The target is a molybdopterin-binding domain-containing oxidoreductase from Mycobacteriaceae, possibly a single domain of the full protein.

Target sequence: MIVAWVFAVAALSGCSPEVTNLAAEVVTVHNAQVAPGQPIATAGKPVLSVYDGSDRTVFDLAGLEKLGTARSRLYEPYVKQNITFEGVPAQNLATYLALDRADRIDVVALDGLELTIGVGDLLDSKALFATRTDGQEIPIADGGPTRLVFPGDPLASDLNQWIWSLATVTILRA

Starting sequence of the 65-residue minibinder: MDVKVQIDGDKAIVTVDGKQFEAKAVPVEGGKLILVRVHDPETNETTLVNAFPQGDNKYKVRAFG

A model of the two together, with the target as the first chain:
Amino acid sequence: MIVAWVFAVAALSGCSPEVTNLAAEVVTVHNAQVAPGQPIATAGKPVLSVYDGSDRTVFDLAGLEKLGTARSRLYEPYVKQNITFEGVPAQNLATYLALDRADRIDVVALDGLELTIGVGDLLDSKALFATRTDGQEIPIADGGPTRLVFPGDPLASDLNQWIWSLATVTILRA
Amino acid sequence: MDVKVQIDGDKAIVTVDGKQFEAKAVPVEGGKLILVRVHDPETNETTLVNAFPQGDNKYKVRAFG
């Protein structure tokens, strides 16, 4: 009975398991406005803190977006809708901090989630540190002020990597 | 439906009809919003929940996942 129902639902859905977010297009919106390692003054509300050894940078929205931004229309796996994200590409952060593919980041969300992610995986996934959805700043209730989103694999297919309300990034140099 | 909650520090074990979930709740925005993460260790699936206190021990909730 339960088995028959499962098969019936599969048949009704047209029965293609789909991979969403296969290699979504990423389009530059703003070029980087700062050189690698250039200090960025921030006075607004914090949206992301980055720790690199003894260095701590507390970005506000404008400061973070000075690293350059791109947009990508992605299927968001928790909301289950296509959303246009704008944010800082992992490549731009890696360039700014001189990260190597062998480096890792430790990320902490406002809800206490903590993960370690390889820089190589972030780059291969074309990850965005998203600051806007559909052109607007992201409320905390929608996973803001900063989110981690993935136009491509390997991270796009791992739902647990789609971090809402990202608060801190700690650089773990190889 | 039988729901039991066992609090252990900042974490909870939530049992729904005998099935256990791991949950964590963090108040933000001065307690106007509570971010709740519910994890099913058997499937490794996560549900994200926003809880908005309404007073009188009432909450408006939205779930994602």
């Amino acid at each position: 009975m339960i088995v028959a129902w499962v098969f019936a639902v599969a048949a009704l859905s047209g029965c293609s398991p789909e991979v969403t977010n296969l290699a979504a297009e990423v389009v530059t919106v703003h070029n980087a406005q700062v050189a690698p390692g250039q200090p960025i003054a921030t006075a607004g509300k914090p949206v992301l803190s980055v720790y690199d050894g003894s260095d701590r940078t507390v970005f506000d929205l404008a400061g973070l977006e000075k690293l350059g931004t791109a947009r990508s229309r992605l299927y968001e796996p928790y909301v289950k809708q296509n959303i246009t994200f704008e944010g800082v590409p992992a490549q731009n952060l890696a360039t700014y901090l001189a990260l190597d593919r062998a480096d890792r980041i430790d990320v902490v969300a406002l809800d206490g989630l903590e993960l370690t992610i390889g820089v190589g995986d972030l780059l291969d996934s074309k990850a965005l540190f998203a600051t806007r959805t559909d052109g607007q700043e992201i409320p905390i209730a929608d996973g803001g002020p900063t989110r981690l989103v993935f136009p491509g694999d390997p991270l796009a297919s791992d739902l647990n990597q789609w971090i809402w309300s990202l608060a801190t990034v700690t650089i773990l140099r190889a | 439906m039988d729901v039991k909650v066992q609090i252990d520090g900042d974490k909870a074990i939530v049992t729904v009809d005998g099935k256990q979930f791991e949950a964590k709740a963090v108040p933000v925005e001065g307690g106007k919003l509570i971010l709740v993460r519910v994890h099913d260790p058997e499937t490794n699936e996560t549900t994200l929940v926003n809880a908005f206190p309404q007073g009188d021990n009432k909450y408006k909730v939205r779930a994602f996942g």

The site consists mostly of loops, presenting aromatic Y78 and W164, nonpolar I140 and A141, and acidic D111, together with N160 from a helix. The binder meets it mainly through β-strands. Nothing here is measured: all structures and outcomes are computed. Each round is compared with the reference, the best design up to that point.

## Round 1

K24F+L33T+L35Y amounts to a large downgrade in predicted binding. In the reference, binder K24 rests against target G112, while L33 and L35 on strand 5 both cover target I140. The variant cannot be placed reliably. Shrinking one leucine and enlarging the other may spoil a nonpolar fit, but no edit is isolated.

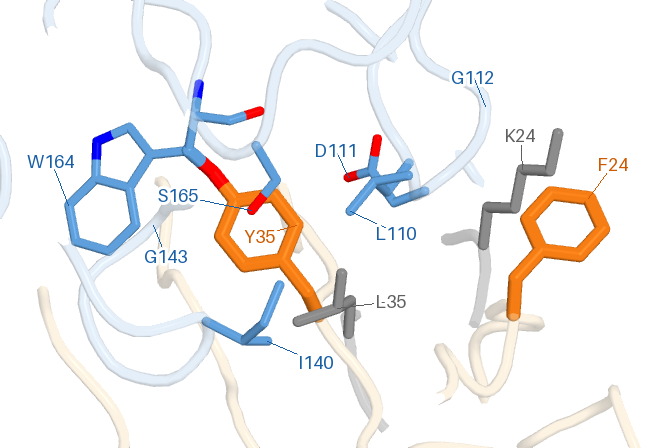
Binder edits L35Y and K24F (old side chains gray, new orange) are shown with target residues (blue) including D111, G112 and I140. Only one of the repeated predictions is pictured each time, with dashes for its possible hydrogen bonds; the text counts only contacts that most of the models share.

## Round 2

Predicted affinity for the R37Y+N44Y variant goes down. On strand 5, binder Y37 trades arginine's salt bridge with target D111 for packing and a hydrogen bond to target S165. On strand 6, binder Y44 touches target N160 without the former backbone hydrogen bond. The pose shifts, and the new contacts apparently fail to repay the losses.

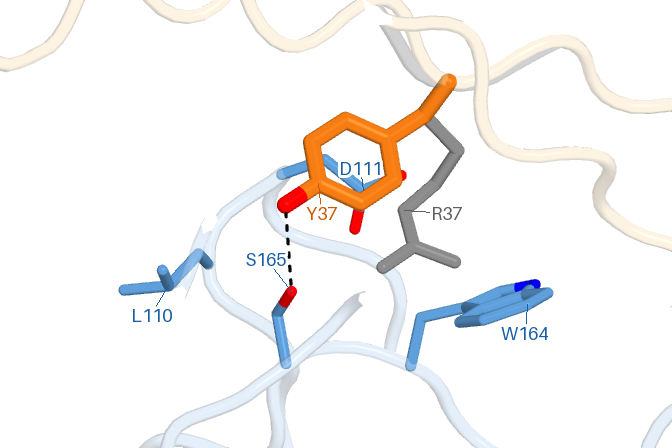
R37Y is shown near target D111 and S165, with the old binder overlaid on the new pose.

## Round 3

K24Q+N44T greatly weakens predicted affinity. Binder K24, on strand 3, originally contacts target G112, and binder N44 makes a backbone hydrogen bond with target N160. Both replacements remain polar, and without a dependable model of the complex, the size of the loss is unexplained.

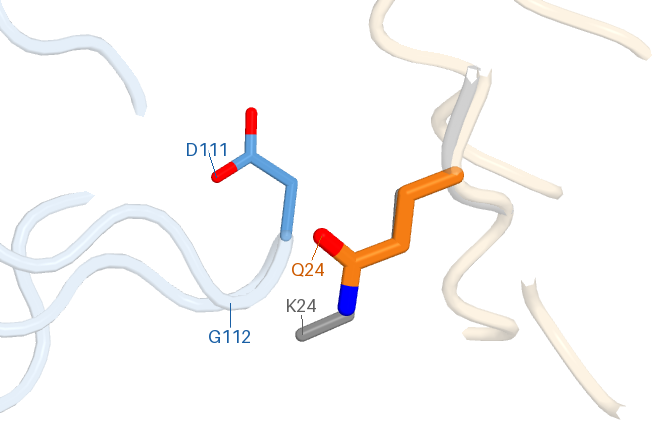
K24Q is overlaid on the earlier pose beside target D111 and G112.

## Round 4

With E29D+L33Q, modelled binding falls sharply. The binder's loop residue E29 and strand residue L33 both lie against target I140 in the reference, with L33 also reaching target A141. The variant's pose is uncertain, but a shorter acid and a polar amide plausibly cover this nonpolar patch less well.

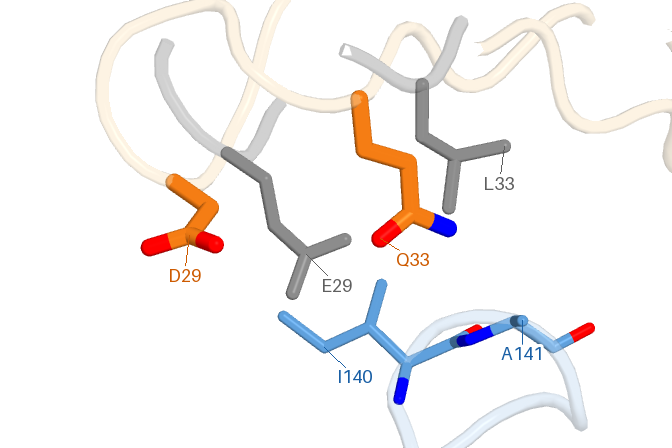
L33Q and E29D appear with target I140 and A141.

## Round 5

Following E22K+F52Y, predicted affinity increases, and both edits enter the reference. Binder position 22, on strand 3, has no lasting target contact either way, and position 52, on strand 6, still only grazes target A141. The pose shifts: binder M1 and V5 gain contacts with the target's hydrophobic N-terminal stretch, while binder R62 loses its salt bridge to target D142. The edited residues' own contacts do not explain the gain.

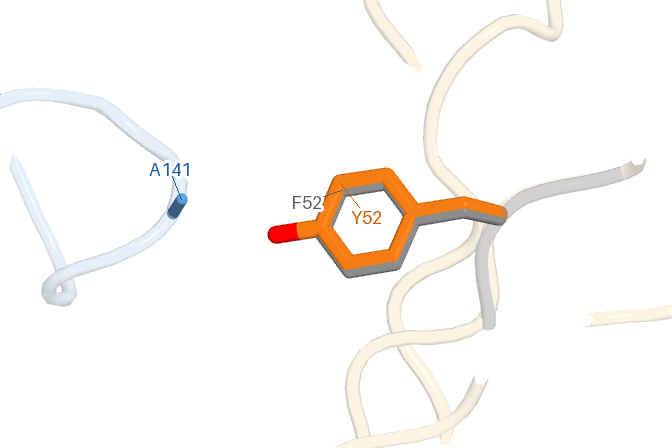
F52Y is shown near target A141, with the old binder overlaid on the new pose.

## Round 6

I34S+T47V represents a large downgrade in computed binding. Beforehand, binder I34 on strand 5 brushes target I2, and binder T47 on strand 6 sits against target G14. No reliable pose results. Losing a bulky hydrophobic residue might unsettle the binder's sheet, though the two edits cannot be separated.

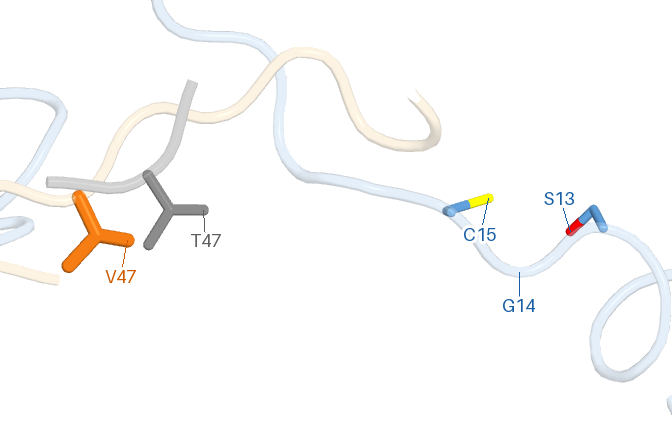
T47V appears with target S13, G14 and C15.

## Round 7

Predicted affinity for A12L+V14P+L48K stays about the same, so the reference stands. Binder positions 12 and 14, on strand 2, still contact target F7, although P14 loses target A11. On strand 6, binder K48 lies against target Y78 and W164 as leucine did, suggesting that lysine's long hydrocarbon stem can serve against these rings.

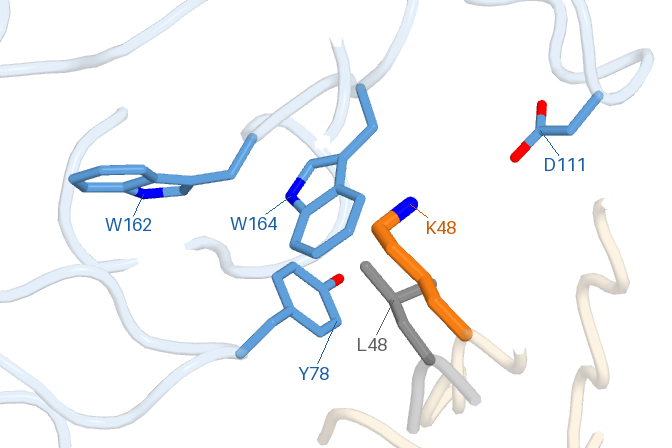
L48K appears with target Y78, D111, W162 and W164.

## Round 8

G30E+K32N greatly weakens modelled affinity. Neither binder position holds a steady target contact in the reference. E30, in a binder loop, gains a salt bridge to target K45, while binder N32 stays unengaged and binder E29 loses target I140. A new charge pair is evidently no guarantee of a predicted gain.

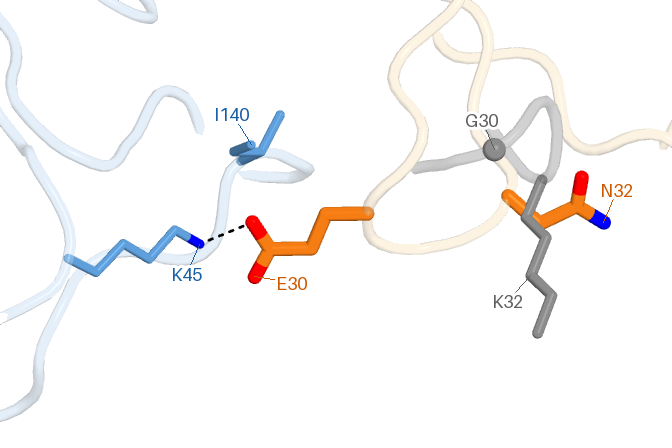
G30E and K32N are shown with target K45 and I140, the old binder overlaid on the new pose.

## Round 9

With V28S+V49T+Y52E, predicted binding drops steeply. In the reference, binder V28 on strand 4 meets target I140, binder V49 on strand 6 meets target A10, and binder Y52 skims target A141. The variant has no trustworthy pose. All three edits add polarity opposite nonpolar partners, a likely mismatch.

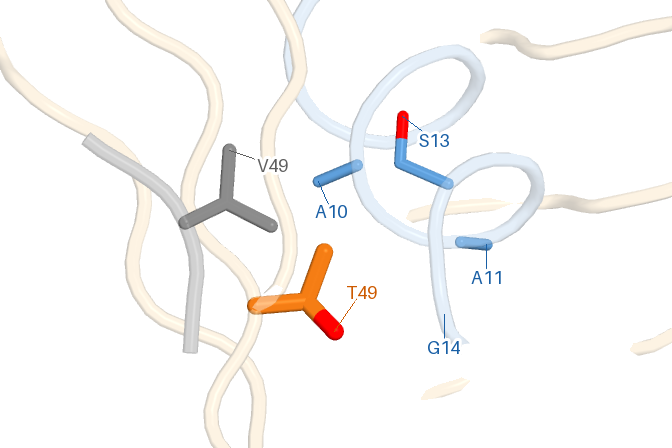
V49T is overlaid on the earlier pose beside target A10, A11, S13 and G14.

## Round 10

Following T15I+G30E+G31E, computed affinity increases, and all three edits are carried forward. Binder position 15, on strand 2, still lacks a steady contact. The loop glutamates E30 and E31 lightly touch target K45 and I140, respectively, where the glycines had no lasting partners. The pose shifts, and binder M1 and V5 lose the contacts gained in round 5.

Replacing glycines may stiffen the loop, but the contacts offer no clear explanation. G30E also appears in round 8, so the contrast seems to depend on the accompanying edits.

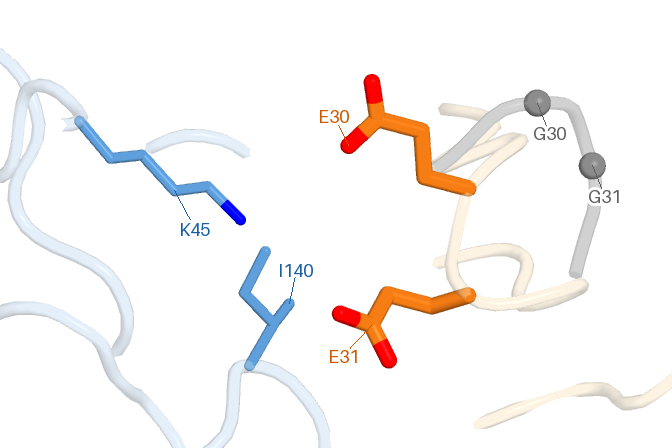
G30E and G31E are shown with target K45 and I140, the old binder overlaid on the new pose.

## Round 11

E30A+L33I is roughly neutral for predicted binding and is not retained. Binder A30 gives up the faint contact with target K45, while binder I33 preserves leucine's contacts with target I140 and A141. This suggests that the glutamate is dispensable and that a similarly sized aliphatic residue suits position 33.

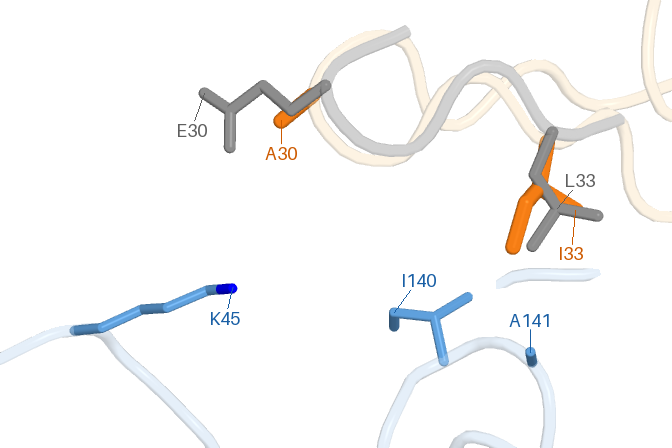
L33I and E30A appear with target K45, I140 and A141.

## Round 12

Predicted affinity for T46I+L48M+F64L goes far down. In the reference, all three binder residues, on strands 6 and 7, contact target Y78; afterward, none does. Binder I46 lacks the hydroxyl to hydrogen-bond with target N160, and binder L64 only grazes target W164. Binder G65 also loses its hydrogen bond to target K80. Poorer coverage of the aromatic patch probably contributes.

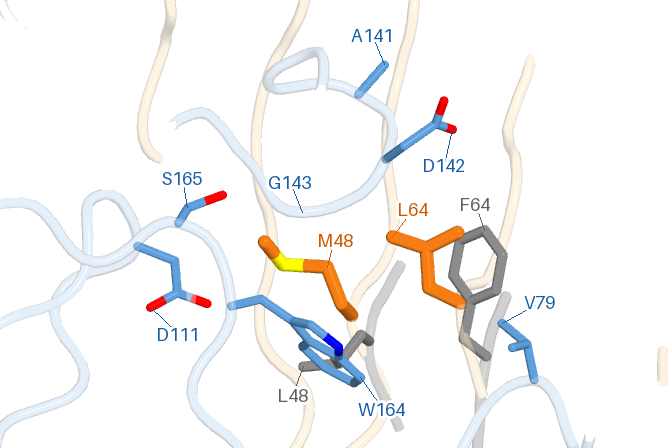
F64L and L48M appear with target residues including D111, A141, D142 and W164.

## Round 13

E31Q+L48F+N50T greatly weakens computed affinity. Binder F48 still meets target Y78 and W164, binder T50 keeps the hydrogen bond to the backbone of target A141, and binder Q31 settles against target I140 as binder L33 loses it. The larger ring or branched threonine may strain the fit, but the largely preserved contacts leave the drop unexplained.

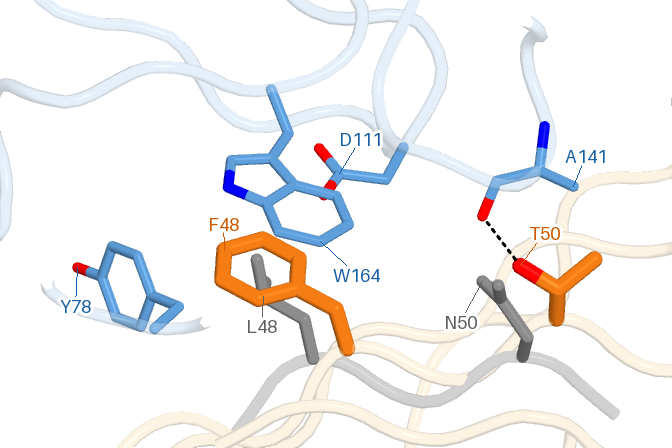
L48F and N50T appear with target Y78, D111, A141 and W164.

## Round 14

With V28K+Y52F+G65L, expected binding falls sharply, and no dependable pose emerges. Binder K28 introduces charge where valine met target I140, while Y52F restores the starting residue near target A141. The binder's terminal G65 originally makes backbone hydrogen bonds with target Y78 and K80, a geometry that leucine might hinder.

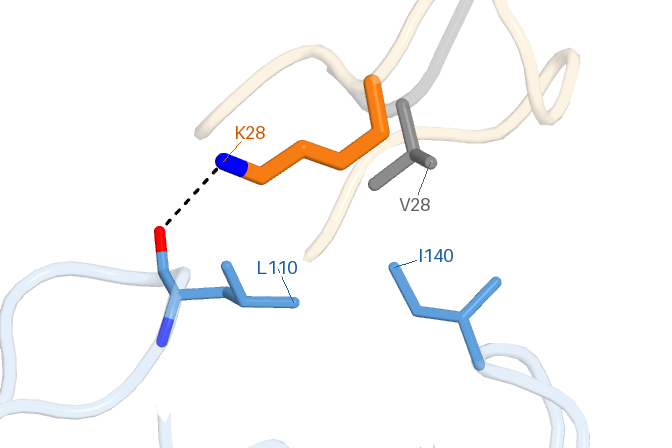
V28K appears with target L110 and I140.

## Round 15

Following L33W+L48M, predicted affinity decreases greatly. The binder's original leucines cover target I140 and A141 (L33) and target Y78 and W164 (L48). The new arrangement is uncertain. Tryptophan may be too bulky where isoleucine fits, although L48M, also present in round 12, could share responsibility.

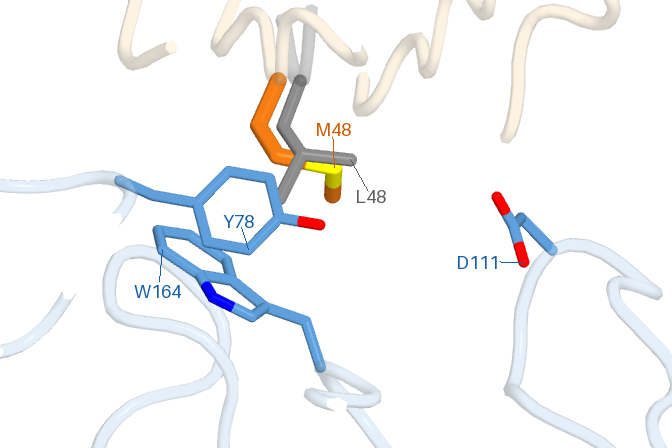
L48M appears with target Y78, D111 and W164.

## Round 16

T46N+L48E amounts to a large downgrade in modelled binding. Binder T46 and L48 both contact target Y78 in the reference, and T46 also hydrogen-bonds to target N160. The variant cannot be confidently positioned. Glutamate has a shorter hydrocarbon stem than the lysine tolerated in round 7, and nearby target D111 may repel it.

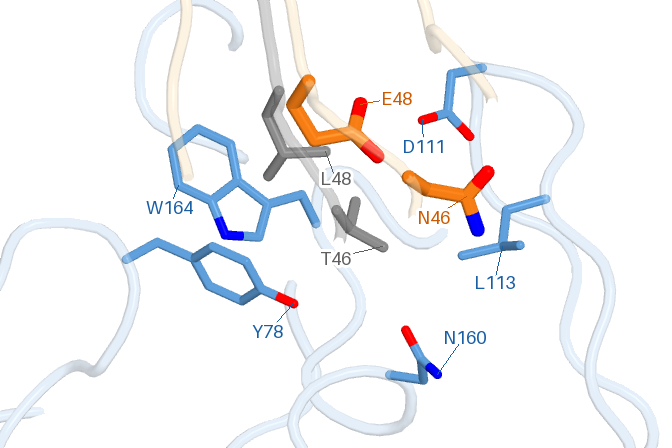
L48E and T46N appear with target residues including Y78, D111, N160 and W164.

## Final design and target preferences

The best design is the reference from round 10, carrying T15I+E22K+G30E+G31E+F52Y. Its predicted binding is far better than that of the start, and its interface is modelled with confidence.

Final sequence: MDVKVQIDGDKAIVIVDGKQFKAKAVPVEEEKLILVRVHDPETNETTLVNAYPQGDNKYKVRAFG

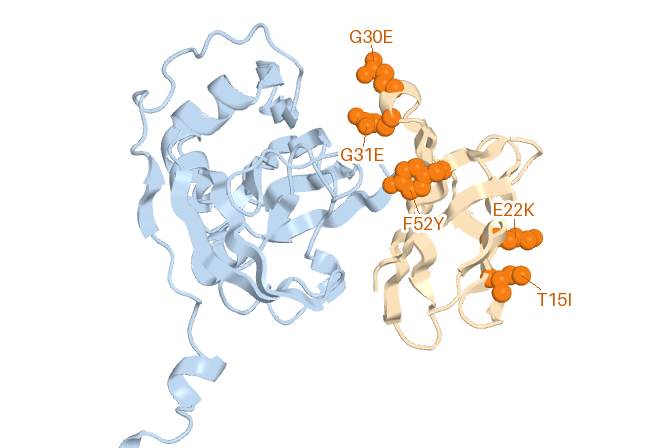
The final complex shows the target in pale blue and the binder in pale orange, with side chains changed from the start as orange spheres.

The predictions favor keeping the central interface intact, since both gains come from grouped edits at or beyond its edge. Binder L48 and F64 supply aliphatic and aromatic surface for target Y78 and W164. Binder V28, L33 and L35 cover target I140 with moderately sized aliphatic side chains, and binder V26 rests against target D111.

Among polar contacts, the models favor a positive binder R37 opposite target D111, small hydrogen-bonding residues at binder N44 and T46 for target N160, and binder N50 for the backbone of target A141. Binder G65 adds backbone hydrogen bonds to target Y78 and K80.

Isoleucine at binder position 33 and lysine at 48 appear tolerated. The predictions disfavor variants with polar or oversized replacements at 28, 33 and 35, with methionine, phenylalanine or glutamate at 48, or without R37, T46, F64 or G65. Because every round combines edits, these preferences for individual positions remain inferences.